The target is glutathione S-transferase A from Cavia porcellus: SGKPVLHYFNVQGRMESIRWLLAAAGVEFEEKLIMCQEDLDKLKNDGLLMFQQVPMVEMDGMKMVQSRAILNYIATKYNLYGKDTKERLLIDMYTEGMTDLYELFFKVILAPPEEKDAAKSLIKDRAKNRFLPAFEKVLKSHGQGYLVGNKLSKADILLTELLYMVEEFDASLLANFTLLQALKTRVSNLPNVKKFLQPGSQRKPFPTQEMFEEMRKF

The starting minibinder is: SEEEKEIKEDEKFVRNVLQFFMGDPDFVSDVEVKKLVKSFRKKAKELGPPYDVVEDIADGFFGFS

This is the structural model for those sequences.
């Protein structure tokens, strides 16, 4: 069969982790960008969106929906999901924790103006005092270069993506987490990830004013 | 009225933001959308042009001064 085809808007959103994981696995993919309401309506009217939502990924003869289910399928297929049930549990535990921190970033988007500073302060507190220390402790506990099983997994790729987002938000938050910084560098220097991090790749930029103007026009 | 049209456009904008980032324009309730729009429009009126609802929402993304 052909390359995976990703259906989403031209932004990071919930598709970006899927882009990271496919790229890290060395899987070339195509994108059918949703640029207007008619593009989205066609997908819905053709019955391609089980829950009337994107992301949707065409892969292996399936039209997959639900970003976490899609990530798990890809991780399984490309041996990025641990060697056994225990490792899979650890990968799931860690990635669910990453999701909790990611969700705080999305909540800032729609916080009322008078609550935005408090929402941003909460991100800083949770990153510095809850989530980043927990992942640092995992790496310290076994002294290995990856979170689980001394082998690259979905957890390392998603943590690296999260650390780029944290760094963009406030680079000082990483200062005391030297093992996380090392993991970020290690994953970033993997050949497939290094290519994905170069300008011109399919990696989407962090949101800009212009992107919001386009959303208004949609 | 013209103001009613603007409010409806701002509500649509908020739902588009939800659709783009969460994949779901209904991620929050209609009541919450209307409350957010009211808050964004209030700040935009206080600051005046060129500041608007779009810039108000964008202020939540990685733009610490």

All structures and outcomes here are model predictions, not experimental results.

Q: In its first helix, the binder's Q19 rests against target F9. Is the Q19->L variant predicted to bind more strongly?

A: Yes, it is predicted to bind more strongly, and it becomes the template, the design that subsequent mutations build on. Leucine keeps target F9 and adds L40 and F218. This greasy patch probably suits a hydrocarbon better than a polar amide.

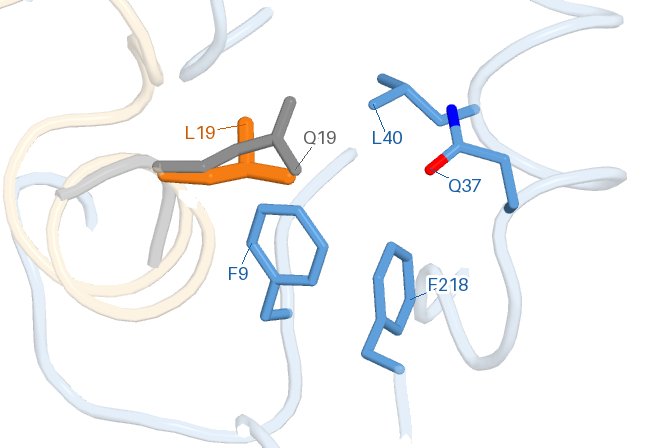
Q19->L with target F9, Q37, L40 and F218, showing the old side chain in gray, the new in orange and target residues in blue. The close-ups each come from a single predicted structure, whose polar contacts are dashed; the discussion ignores those that don't recur across predictions.

Q: Binder D52 forms a salt bridge with target R216 near E213, binder E55 lies against target Q209, and binder G63 grazes target K120. How would binding shift with D52->Y + E55->S + G63->Q?

A: It is predicted to weaken, so the template stays. None of the new residues makes a firm contact. Losing the salt bridge may contribute, though this step cannot separate the mutations.

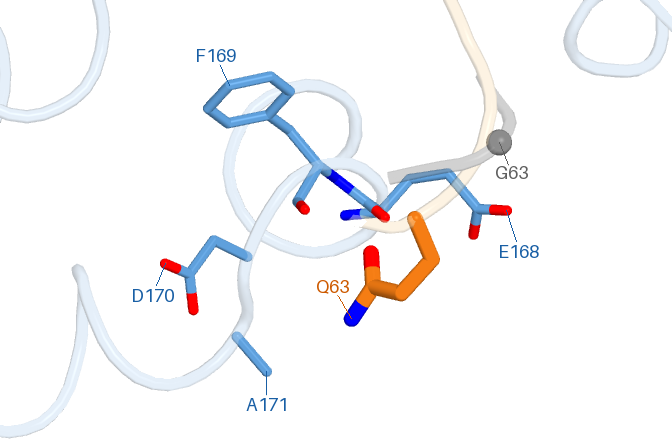
G63->Q near target E168, F169, D170 and A171, with the old binder overlaid on the new pose.

Q: Binder M22 touches target F106, and binder F62 touches target P207. What does M22->F + F62->L do to complex formation?

A: It is predicted to leave it about the same, and neither mutation is kept. The new ring at 22 adds packing against target R14 and L110, while the leucine meets target T208 and Q209 instead of P207. Both sites seem to accept another hydrophobic shape.

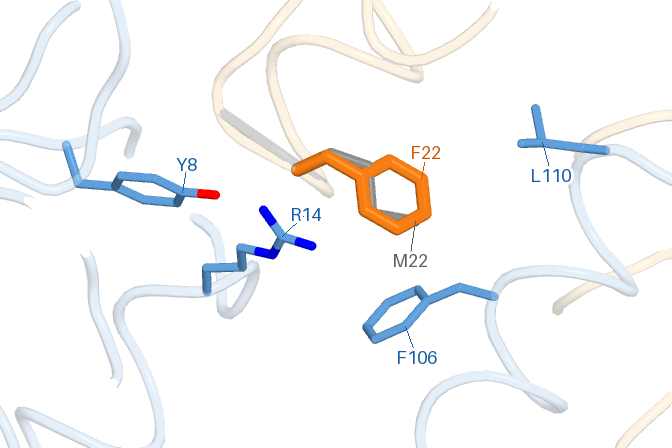
M22->F with target Y8, R14, F106 and L110.

Q: In the first helix, binder V17 sits against target F212 and M215, and binder M22 against target F106. Does V17->Y + M22->Y hurt binding?

A: Yes, it hurts predicted binding, and the pair is dropped. Binder Y17 meets target I109, L110 and F212, while binder Y22 keeps target F106 and bonds through its backbone to R14. Neighbouring binder residues exchange contacts, with L18 leaving target L110, so the bulky rings may unsettle the helix's fit.

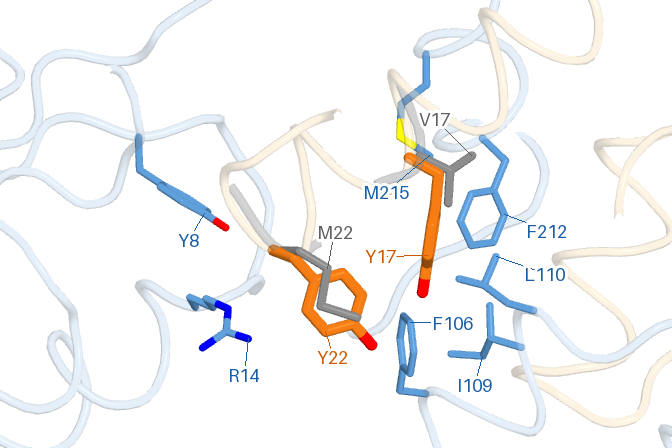
V17->Y + M22->Y with target Y8, R14, F106, I109, L110, F212 and M215.

Q: Binder F13, in the first helix, lies against target F212, M215 and R216. Binder D56, in the third, brushes target P113 and K116. How does F13->Y + D56->V stack up against the template?

A: Ahead of it in predicted binding, so both mutations are carried forward. Tyrosine retains target M215 and R216 and hydrogen-bonds to the backbone of F212. Valine only skims target P113. The added hydroxyl is a plausible cause, but neither mutation is tested alone.

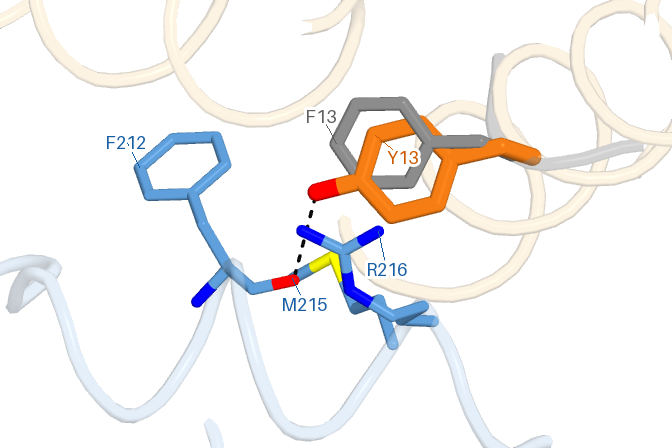
F13->Y with target F212, M215 and R216.

Q: The binder's terminal S65 has no stable contact with the target. Compared with the template, does S65->N improve binding?

A: No, predicted binding is on a par, and serine stays. Asparagine finds no lasting partner either, as might be expected at a loose chain end.

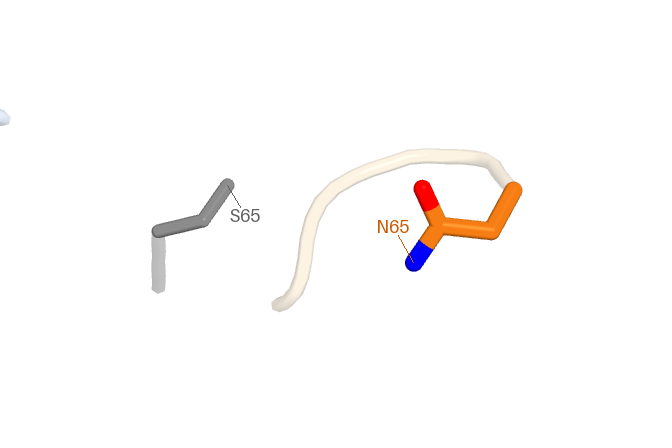
S65->N, with the old binder overlaid on the new pose and no target residue near enough to draw.

Q: Binder L18 touches target L110, binder F40 in the second helix covers target L110, A111 and P113, and binder S65 is free. Is L18->A + F40->L + S65->N predicted to bind more strongly?

A: No, the prediction is comparable, and the template holds. Alanine hardly reaches target L110, leucine retains only P113, and asparagine hydrogen-bonds to target D117 and, through its backbone, K124. Either the lost packing matters little or new bonds offset it.

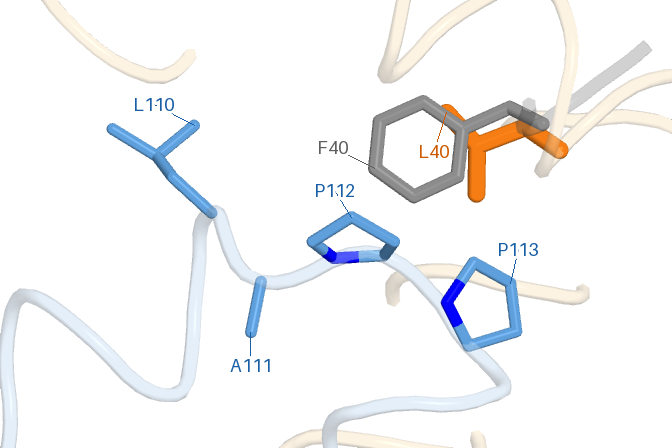
F40->L with target L110, A111, P112 and P113.

Q: Binder F62, ending the third helix, now lies along target P207, T208, Q209 and F212, while binder S65 remains unengaged. How would binding shift with F62->L + S65->N?

A: It is not expected to shift, and the pair is set aside. Leucine keeps target T208, Q209 and F212, and asparagine meets target F206. Position 62 apparently does not need an aromatic ring.

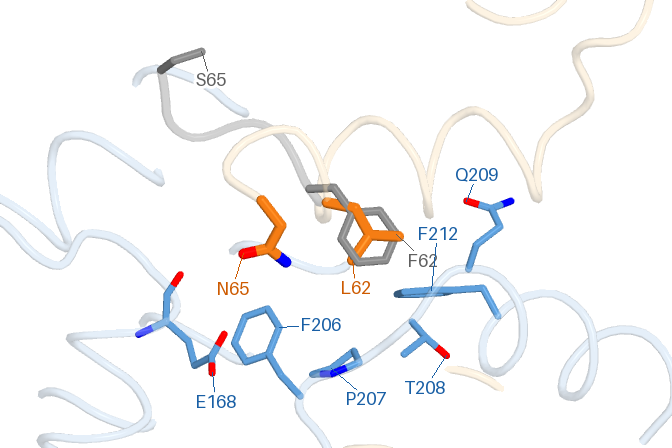
F62->L + S65->N with target E168, F206, P207, T208, Q209 and F212.

Q: Binder F20 nestles among target F9, V11, M215 and F218, its backbone bonded to Y8. Binder A58 touches target F212, and binder F64 touches target F169. What does F20->Y + A58->F + F64->W do to complex formation?

A: It is predicted to be unaffected, so the template is unchanged. Tyrosine repeats the old contacts, phenylalanine adds target T208 and Q209, and tryptophan adds target K120 and K124. The extra packing may be offset elsewhere, as binder V14 and V17 leave target L110.

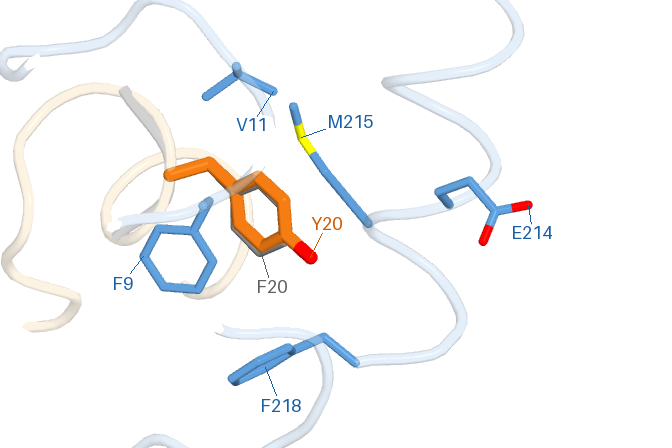
F20->Y with target F9, V11, E214, M215 and F218.

Q: Binder E55, in the third helix, now lacks a steady partner. Binder F62 lies along target P207 to Q209 and F212, and binder F64, in the tail, touches target F169. Does E55->K + F62->L + F64->K hurt binding?

A: No, it helps predicted binding, and all three enter the template. Binder K55 forms a salt bridge with target E213, despite the nearby positive R216. The leucine retains target T208, Q209 and F212, and binder K64 just grazes target K120. Since F62->L has appeared in level variants, the lysines are likelier contributors, perhaps through the new bridge.

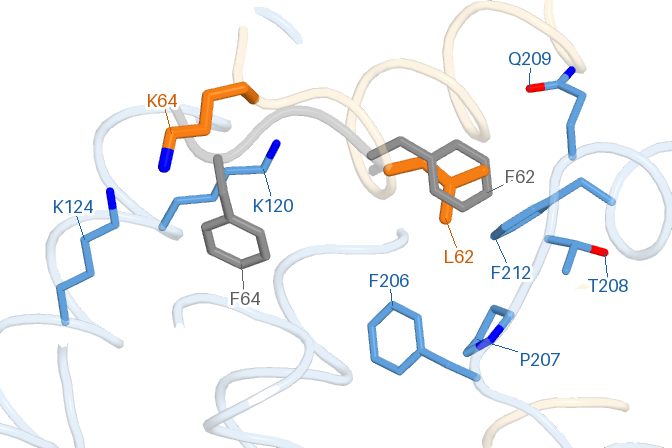
F62->L + F64->K with target K120, K124, F206, P207, T208, Q209 and F212.

Q: In the tail, the backbone of binder G63 hydrogen-bonds to target K120. Compared with the template, does G63->D improve binding?

A: No, computed binding is on a par, and glycine stays. Aspartate forms a salt bridge with target K120 but also approaches target D117, so attraction and repulsion may cancel.

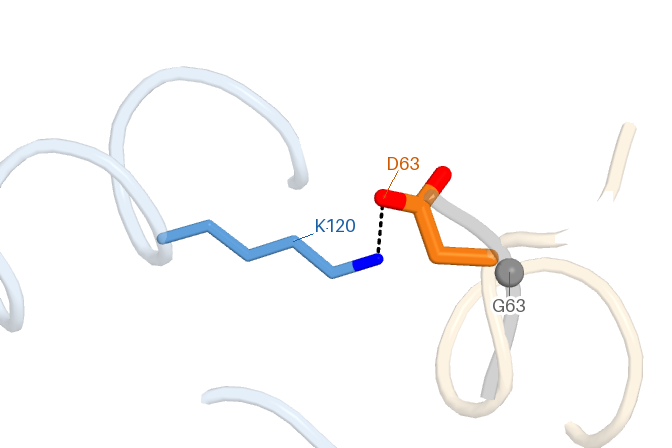
G63->D with target K120.

Q: In the loop after the first helix, binder G23 bonds backbone to backbone with target V54, and binder D24 hydrogen-bonds to target Q53. Binder F61, in the third helix, contacts target V108, I109, F206, P207 and F212. Is G23->M + D24->H + F61->V predicted to bind more strongly?

A: No, it is predicted to bind far more weakly and is discarded. No reliable bound arrangement emerges, so there are no new contacts to explain the result. Replacing glycine could strain the loop, histidine could disrupt its bonding, and valine could leave a hydrophobic gap.

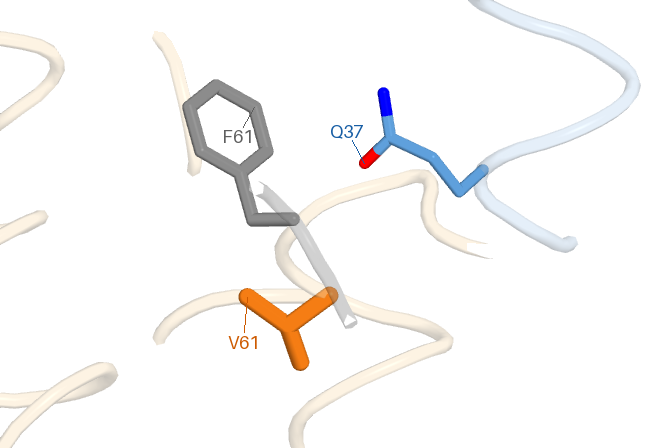
F61->V with target Q37, the old binder overlaid on the new pose.

Q: Binder Y13 bonds to the backbone of target F212 and leans on M215 and R216. How would binding shift with Y13->T?

A: It is predicted to weaken, so tyrosine stays. Threonine makes no lasting contact with the target. This single mutation shows that the position matters: threonine also has a hydroxyl, but probably lacks the reach and packing surface of the ring.

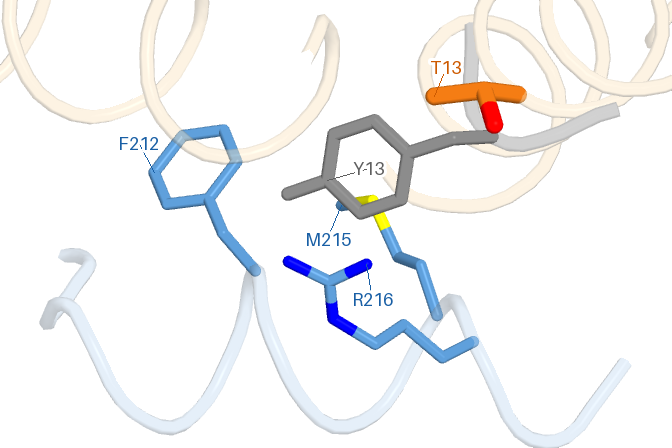
Y13->T with target F212, M215 and R216.

Q: Binder N16 bonds to the backbone of target M215 and touches F218. Binder L19 meets target F9, L40 and F218, and binder F21 sits among target F106, I109, P207, F212 and M215. What does N16->W + L19->I + F21->E do to complex formation?

A: It is predicted to be strongly disfavoured, and the template stands. The binder can no longer be placed on the target with confidence. Putting a charge into the hydrophobic pocket around position 21 is the likeliest cause, though the bulky tryptophan or branched isoleucine may contribute.

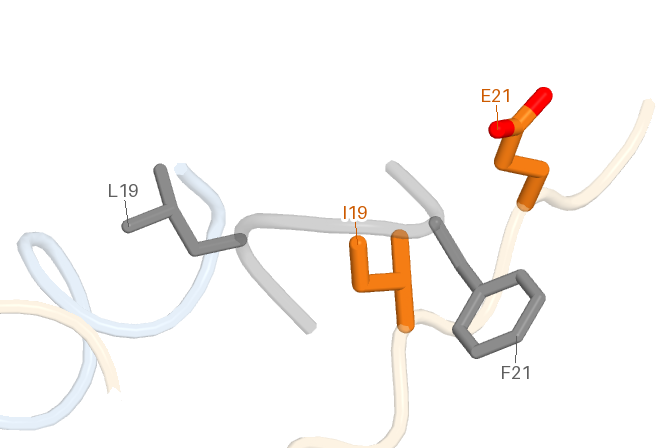
L19->I + F21->E, with the old binder overlaid on the new pose and no target residue near enough to draw.

Q: Binder F40 covers target L110, A111 and P113, and binder F61 contacts target V108, I109, F206, P207 and F212. Binder S65 now hydrogen-bonds to target D117. How does F40->A + F61->I + S65->N stack up against the template?

A: Roughly level in predicted binding, and it is not adopted. Alanine scarcely reaches target P113, and asparagine has no steady partner. Isoleucine holds target I109 and F212, and its backbone bonds to K120. The ring at 40 seems dispensable, and a smaller hydrophobe can apparently serve at 61.

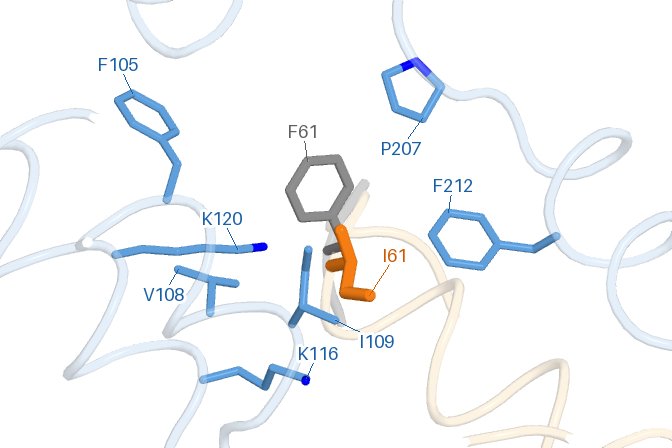
F61->I with target F105, V108, I109, K116, K120, P207 and F212.

The best design overall carries F13->Y + Q19->L + E55->K + D56->V + F62->L + F64->K and is predicted to bind far better than the start. Its sequence is: SEEEKEIKEDEKYVRNVLLFFMGDPDFVSDVEVKKLVKSFRKKAKELGPPYDVVKVIADGFLGKS

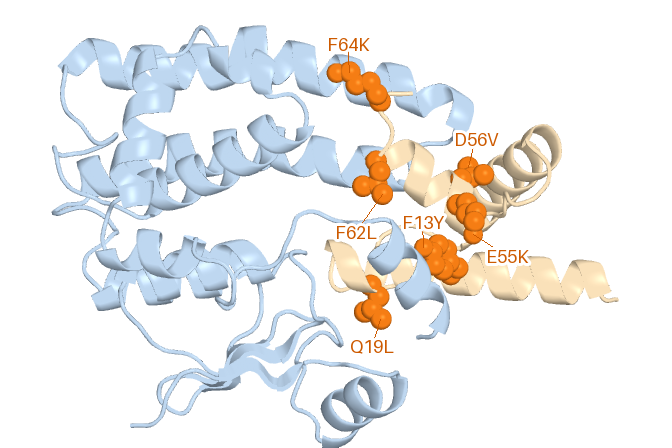
The whole final complex, with the target in pale blue, the binder in pale orange and side chains that differ from the start as orange spheres.

The predictions favour a binder whose first helix presents a hydrophobic face with well-placed hydrogen bonds. The clearest evidence, from single mutations, supports leucine over glutamine at 19, against target F9, L40 and F218, and tyrosine over threonine at 13, reaching the backbone of target F212. The modelled interface also rests on aromatic rings at binder 20 and 21, hydrogen bonds from binder N16, G23 and D24, and sizeable hydrophobes at binder 61 and 62, though none of these is tested alone. Complementary charges appear helpful, with binder D52 facing target R216 and binder K55 facing target E213.

Binder positions 18, 40 and 65 look permissive, and extra bulk at 58 and 64 brings no evident gain. The predictions argue against shortening the side chain at 13. Less certainly, because these mutations come in groups, they also warn against a charge at 21, tyrosines at both 17 and 22, losing the acid at 52, and altering the loop at 23 and 24 while shrinking 61 to valine.